# Substitutions in a minibinder against UPF0250 protein SCD_n00105

A tyrosine on a strand of the target, the bacterial UPF0250 protein SCD_n00105, offers a binder both an aromatic surface and a hydrogen-bonding partner. The surrounding site takes in further strands, loops and a helical face. The starting design is a 93-residue minibinder. All structures and binding effects described here are computed, and none has been measured.

Target sequence: MEERTTLLEFPCDFPIKIMGEAREGFADAMLELVLRHAPDFVAASTEMKASSSGKYVSLTCTITAVSQAQLDDLYREISSHPMVSMAL

Starting binder sequence: SEEERRRLAEKAREQLIKAAERYNFEIVSDIEVEVYEPLGKAVATARVKDLNDGGKPLRVDLLLDAMMGTLTLLIFEGDDEPDAILILPVAEQ

This is the structural model for those sequences.
């Protein structure tokens, strides 16, 4: 199934998946980052999963994205964070 | 743009093939690519056999991030979250 990624209409609900090693402070750091870029984000709505080994954790943070610039800034900060292994 | 989508998809496919060779994984499925053009990302996915471990079946995703200039290999033993995440060397081109 091909993903529709050619054009976004803003505002839109945008799920952001962030993965990193399961360690103290990972989730808090990511939620803080997301809140700085999307202050209306509801942190309690974050979906958290762990890999079967427990080595990795994924967070899915759904924001109301209001612009491409907002998404670019947010993804750049997430992707450059030392605790982050990948973001989608 | 359609041209950028095609370029990202082709590069992600190419890099998945290179990663499979590097880690001695035998690709046993078609390579499917999903492009996240608003994010400048693409993910190539295939099922492989791990030739280092008796042909153990794995799923691998190659994440190409054009904005950050990175390549990440995700290795799945099951269908849930990855069991390994590896940052790969980036080839010029």
């Amino acid at each position: 199934m091909e993903e529709r990624t050619t054009l976004l209409e803003f505002p839109c609900d945008f799920p952001i998946k962030i993965m990193g090693e399961a360690r103290e402070g990972f989730a808090d750091a990511m939620l803080e980052l997301v809140l700085r870029h999307a202050p209306d984000f509801v942190a309690a709505s974050t979906e958290m999963k762990a890999s079967s080994s427990g080595k990795y954790v994924s967070l899915t943070c759904t924001i109301t994205a209001v612009s491409q610039a907002q998404l670019d800034d947010l993804y750049r900060e997430i992707s450059s964070h030392p605790m982050v292994s990948m973001a989608l | 743009s359609e041209e950028e989508r095609r370029r990202l998809a082709e590069k992600a496919r190419e890099q998945l093939i290179k990663a499979a060779e590097r880690y001695n994984f035998e690709i046993v499925s078609d390579i499917e690519v999903e492009v996240y053009e608003p994010l400048g990302k693409a993910v190539a996915t295939a099922r492989v056999k791990d030739l280092n471990d008796g042909g153990k079946p794995l799923r691998v995703d190659l994440l190409l991030d054009a904005m950050m200039g990175t390549l990440t290999l995700l290795i799945f033993e099951g269908d849930d979250e990855p069991d390994a995440i590896l940052i790969l060397p980036v080839a010029e081109q």

Each candidate is made from the best design so far, the parent, and is compared with it. Substitutions are always in the binder.

## 1. D65S and I87N

The candidate carrying D65S and I87N scores far below the parent. Both are strand positions with only glancing contacts, D65 with target S79 and I87 with target S85. The candidate cannot be placed reliably on the target, and these light contacts do not explain so large a loss.

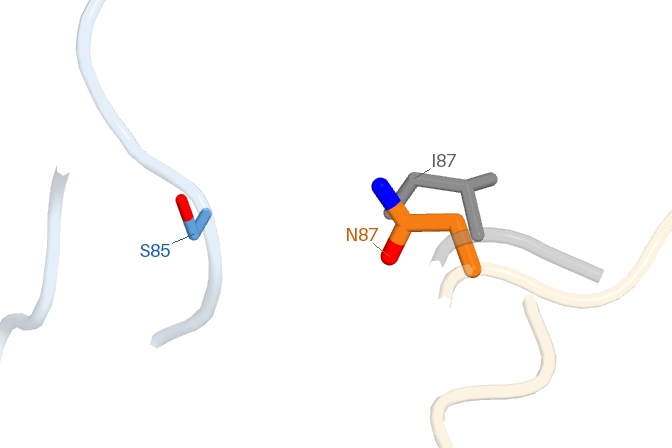
I87N near target S85, with the old side chain in gray, the new one in orange and the target in blue. Each close-up shows one of several predicted models, with close polar atoms joined by dashes; the text counts only contacts that most of the models share.

## 2. P82N and I85G

Together, P82N and I85G are predicted to diminish binding sharply. In the parent, loop residue P82 rests on target M19, while strand residue I85 lies against target M19, Y56 and S85 and hydrogen-bonds to Y56 through its backbone. No dependable complex emerges for the candidate, plausibly because both substitutions remove nonpolar surface and loosen the backbone.

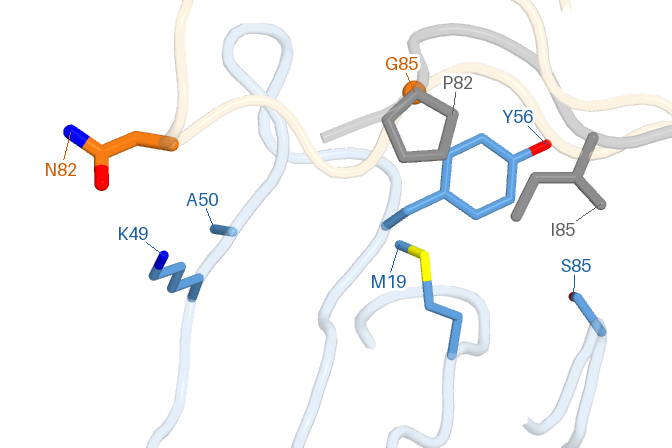
I85G and P82N laid onto the parent's pose, with target M19, K49, A50, Y56 and S85.

## 3. V35F and I85L

With V35F and I85L, the design falls far below the parent. Strand residue V35 has no persistent target contact, and the candidate's placement is uncertain. Leucine keeps position 85 hydrophobic but lacks the branching near the backbone that suits a strand, while phenylalanine could crowd the binder's fold. Either may be responsible.

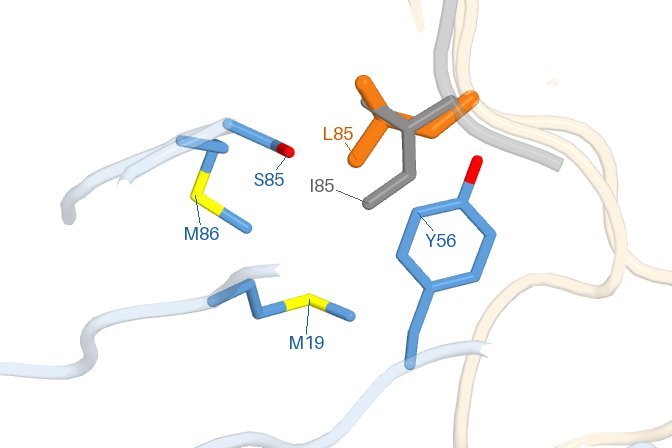
I85L with target M19, Y56, S85 and M86.

## 4. E37A

E37A leaves predicted binding essentially unchanged and is not kept. The loop glutamate only grazes target T5 and T6, and alanine likewise grazes target R4 and T5. The carboxylate appears to contribute little in this parent.

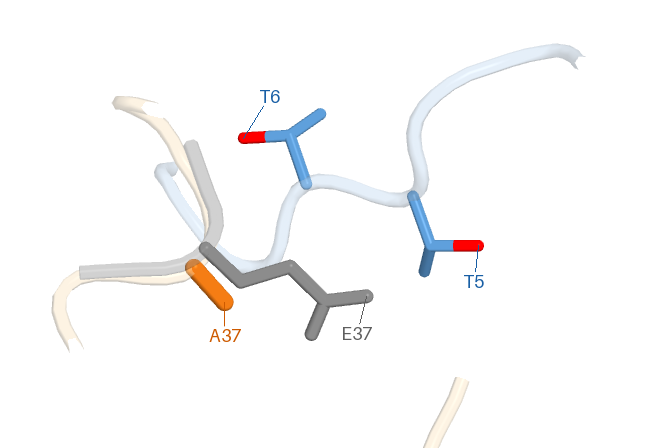
E37A beside target T5 and T6.

## 5. M68H and I85T

Combining M68H with I85T greatly diminishes predicted binding. The parent's loop residue M68 lies against target R76 and S79, whereas the candidate has no well-defined position on the target. Histidine is stiffer and more polar than methionine, and threonine offers target M19 and Y56 less nonpolar surface than isoleucine, so two separate patches may suffer.

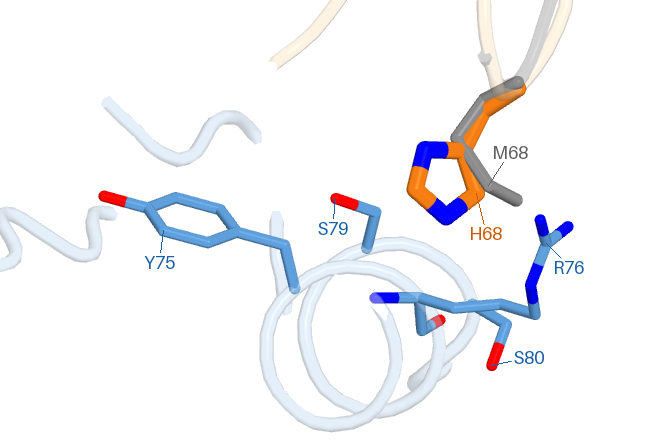
M68H laid onto the parent's pose, with target Y75, R76, S79 and S80.

## 6. D53N and L86E

The candidate with D53N and L86E scores above the parent and replaces it. Neither loop position 53 nor strand position 86 holds a lasting target contact before or after, so direct contacts do not explain the gain. One substitution removes a negative charge and the other adds one, and their effects cannot be separated.

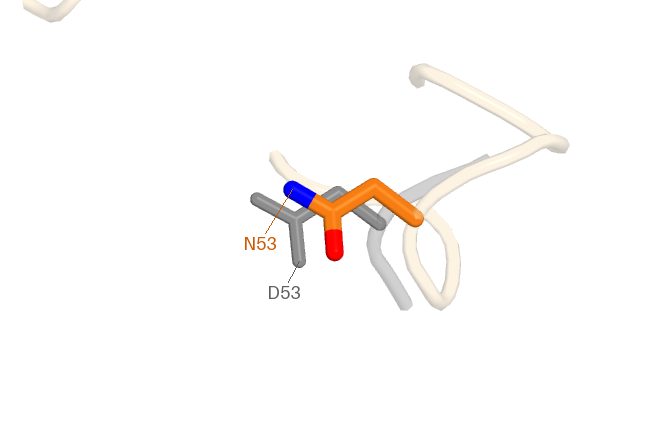
D53N, with no target residue close enough to be drawn.

## 7. A84P

A84P is predicted to boost binding greatly and is carried forward. The loop alanine only brushes target Y56, whereas proline sits against target M19, and the binder shifts on the target. Binder D83 gains contact with target S51, binder I87 reaches target M19, and the recently introduced E86 forms a salt bridge with target K55. Binder E81 gives up its salt bridge to target K17 and its contacts with target K49 and S51.

Proline may help both by covering the methionine with its nonpolar ring and by restricting the loop to a suitable shape.

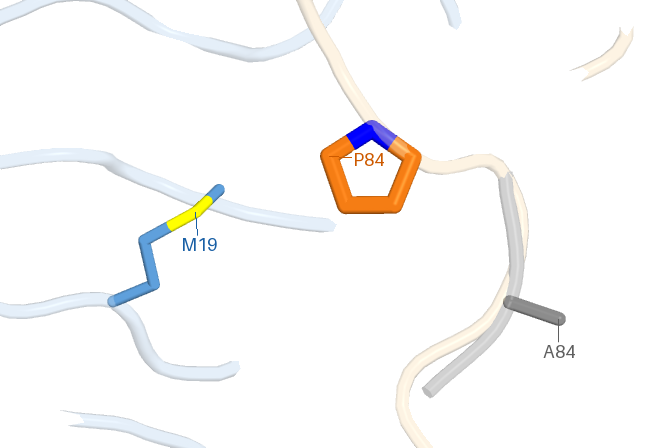
A84P with target M19, the old binder laid onto the new pose.

## 8. D65F and M67W

Introducing D65F and M67W puts the candidate far below the parent. Loop residue M67 originally lies against target D72 and R76, with binder D65 skimming target S79. The candidate yields no trustworthy pose. Two bulky rings may fit this charged helical surface poorly, though neither is tested alone.

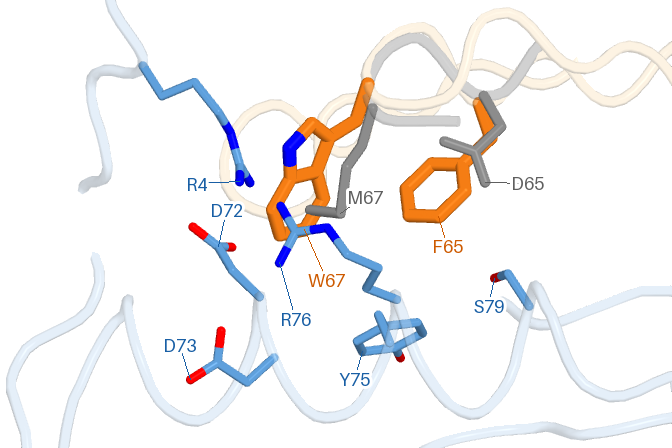
M67W and D65F laid onto the parent's pose, with target R4, D72, D73, Y75, R76 and S79.

## 9. P38L and M68V

Predicted binding drops steeply with P38L and M68V. At loop position 38, leucine retains proline's backbone hydrogen bonds to target R4 and Q68 and its contact with target L8, and adds target T6. At position 68, methionine spans target R76, S79 and S80, but the shorter valine hardly reaches R76. That lost coverage is the likelier cause, although the pairing leaves it unproven.

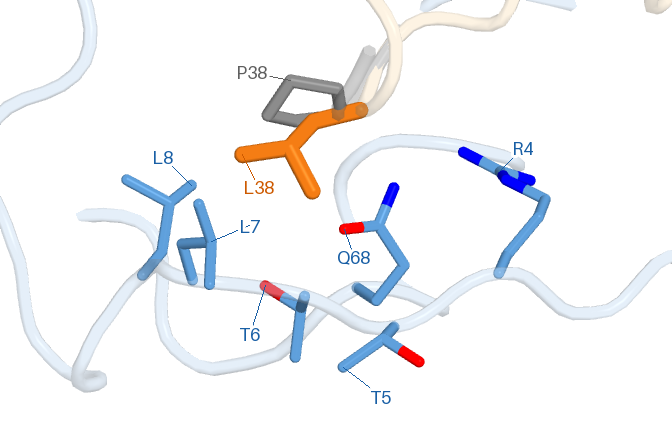
P38L with target R4, T5, T6, L7, L8 and Q68.

## 10. V43W and M67Q

The pair V43W and M67Q scores far below the parent. Strand residue V43 normally meets target L88, and binder M67 meets target D72 and R76, but no reliable arrangement is found after the change. Tryptophan may overfill the space beside the leucine, or glutamine may be too polar to pack as methionine does.

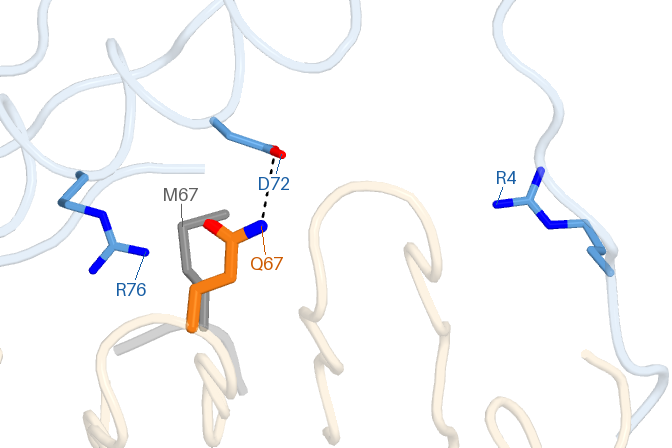
M67Q with target R4, D72 and R76.

## 11. I87P

I87P is predicted to diminish binding severely. In this parent, I87 contacts target M19, Y56, S85 and M86 and makes a backbone hydrogen bond to Y56, much as binder I85 does in the starting design. The candidate has no settled placement. Proline lacks an amide hydrogen and distorts strands, so it probably disrupts both bonding and packing.

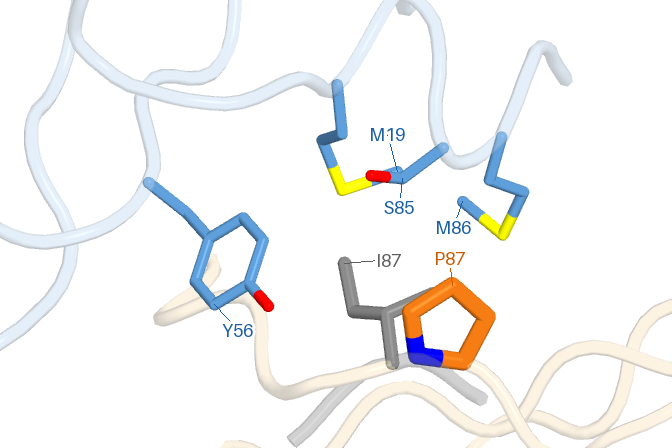
I87P with target M19, Y56, S85 and M86.

## 12. V43A and E86R

With V43A and E86R, the candidate scores far below the parent. Its pose is too uncertain to show new contacts. Alanine would offer target L88 less surface than valine, and arginine would put a positive charge beside target K55 in place of a salt bridge. Either could account for the loss.

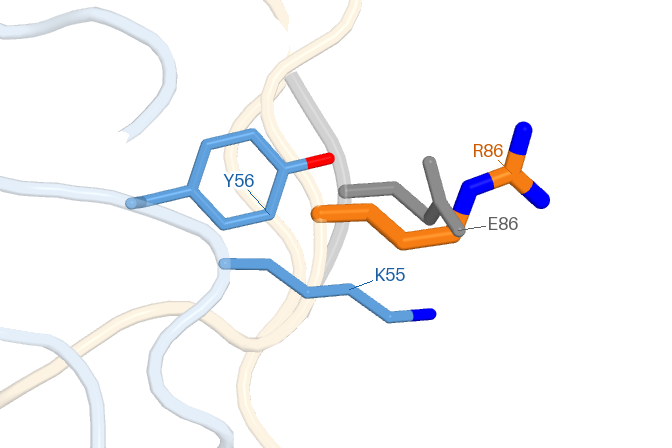
E86R with target K55 and Y56.

## 13. L39W

The single substitution L39W strongly diminishes predicted binding. This loop leucine nestles among target F14, Y75 and L88, while the tryptophan variant cannot be positioned with confidence. Both side chains are hydrophobic, which suggests that the larger ring is a poor match in size or shape.

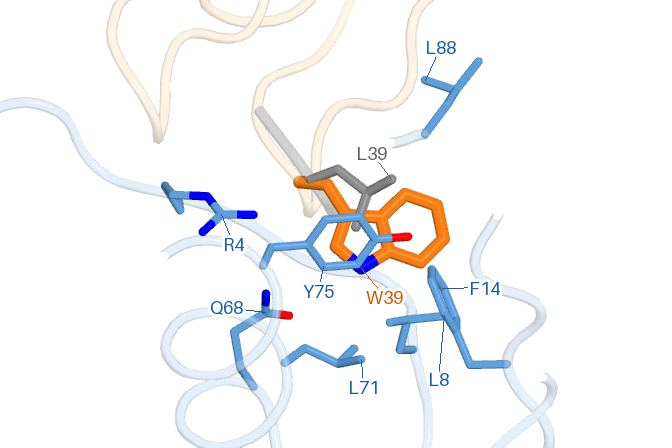
L39W laid onto the parent's pose, with target residues including L8, F14, L71, Y75 and L88.

## 14. P38Y and P82D

P38Y and P82D together are predicted to boost binding, and both are kept. Y38 preserves the contact with target L8 and the backbone hydrogen bond to target Q68, loses the bond to target R4, and extends to target F14. P82 has no stable contact in this parent, but D82 forms salt bridges with target K17 and K49 and a hydrogen bond to target S58. Elsewhere, binder D83 gains a hydrogen bond to target S52, and binder I87 loses target M86.

A carboxylate suits two lysines and a hydroxyl, just as an aromatic ring suits leucine and phenylalanine. This candidate alone cannot apportion the gain.

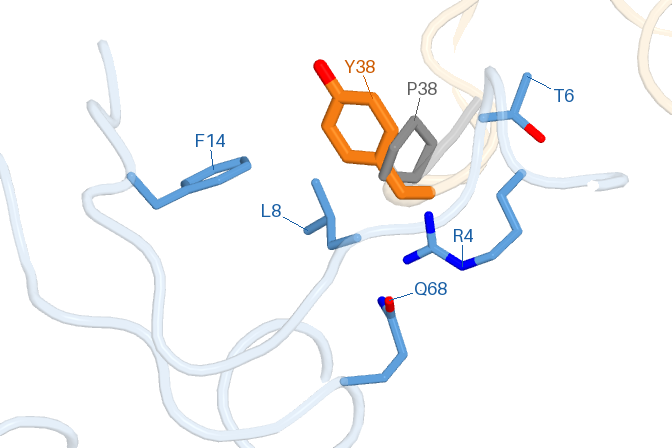
P38Y with target R4, T6, L8, F14 and Q68.

## 15. D82E and I87W

The design bearing D82E and I87W scores far below the parent. Despite having the same charge, E82 keeps none of aspartate's links to target K17, K49 and S58. W87 still touches target Y56 and S85, adding target G20 and a hydrogen bond to S85, but loses target M19 and the backbone bond to Y56. Hydrogen bonds from binder E37 to target T6 and from binder D83 to the backbone of target S52 also disappear. Either larger side chain may upset the local fit.

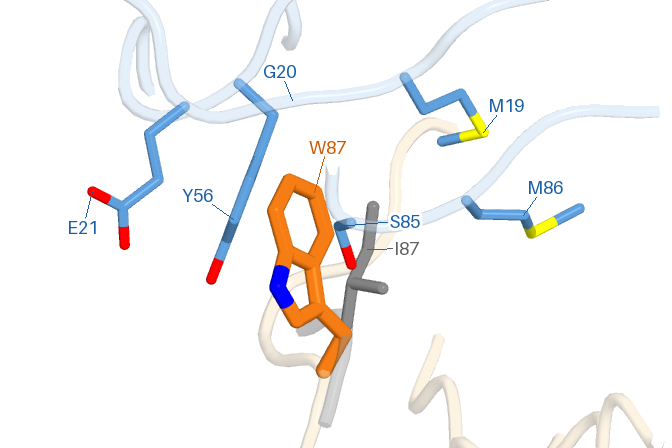
I87W with target M19, G20, E21, Y56, S85 and M86.

## 16. S1G and Y38V

S1G with Y38V scores about level with the parent, which is retained. Position 1 makes no lasting contact in either form. V38 keeps target L8 and the backbone bond to target Q68 but loses target F14, while binder L39 and L63 pick up target L88. The ring at 38 thus seems dispensable, which points indirectly to D82 as the source of the gain in candidate 14.

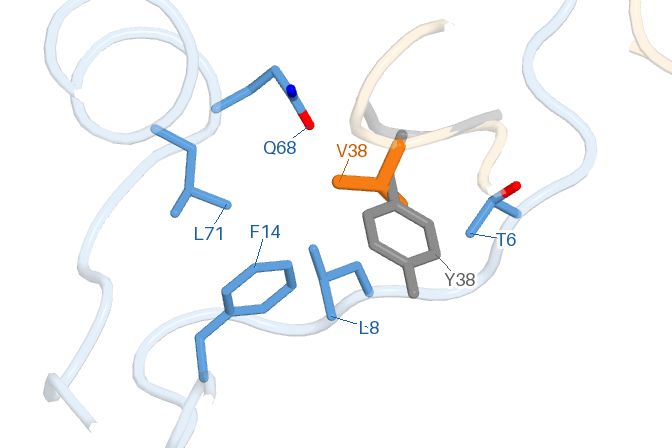
Y38V with target T6, L8, F14, Q68 and L71.

## 17. D65L and E81D

D65L and E81D are predicted to diminish binding greatly. Before and after, position 65 only skims target S79, and loop position 81 target K17 and M19. The differences lie further away: binder Y36 loses target L88, and binder K41 loses target Y75 and its hydrogen bond to the backbone of target A87. New contacts from binder K41, M67 and I87 to target L88, Y75 and M86, respectively, apparently do not compensate. The local contacts do not explain this rearrangement.

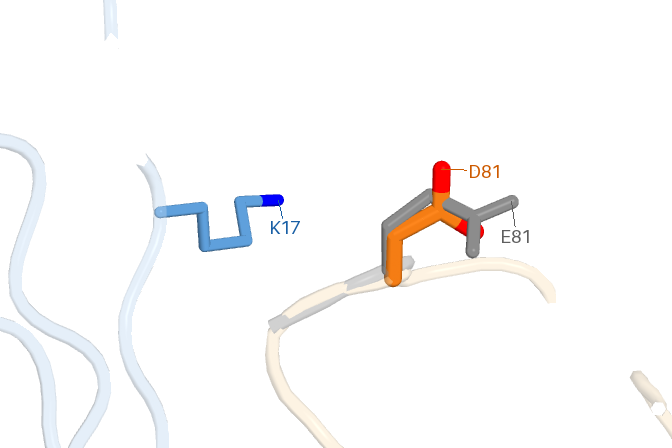
E81D beside target K17.

## The final design and what the target favors

The best design is candidate 14, which carries D53N, L86E, A84P, P38Y and P82D. It scores far above the starting design, and its interface is predicted with confidence.

Final binder sequence: SEEERRRLAEKAREQLIKAAERYNFEIVSDIEVEVYEYLGKAVATARVKDLNNGGKPLRVDLLLDAMMGTLTLLIFEGDDEDDPIEILPVAEQ

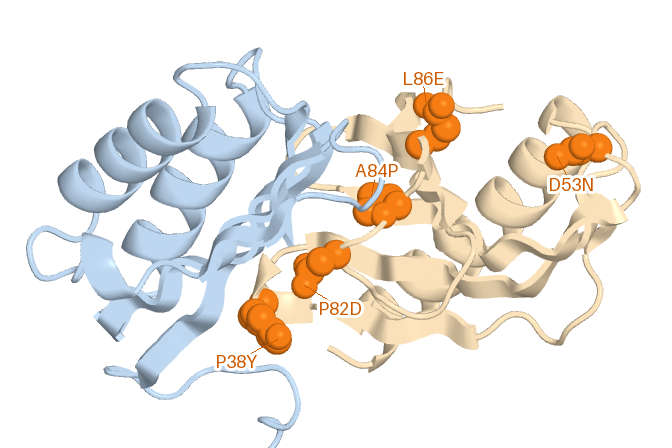
The final complex, with the target in pale blue, the binder in pale orange and side chains that differ from the start as orange spheres.

The predictions favor compact nonpolar side chains over target M19: proline at binder position 84, the only gain traced to a single substitution, and isoleucine at 87, whose backbone also bonds to target Y56. Around them they favor acidic residues, with binder D82 facing target K17, K49 and S58, D83 facing target S52, and E86 facing target K55.

Across the rest of the interface, the favored designs keep medium-sized hydrophobic residues. Binder L39 meets target F14 and Y75, V43 meets target L88, and the flexible M67 and M68 lie along the target helix around R76. Binder Y36, K41, L63 and L74 also make contacts but are never varied. Position 38 accepts tyrosine or valine, each with a backbone bond to target Q68.

The clearest things to avoid in the binder are tryptophan at 39 and proline at 87. The predictions also disfavor resizing V43, replacing D65 or either interface methionine, enlarging D82 or I87, and reversing the charge at 86, although each of these warnings rests on paired substitutions.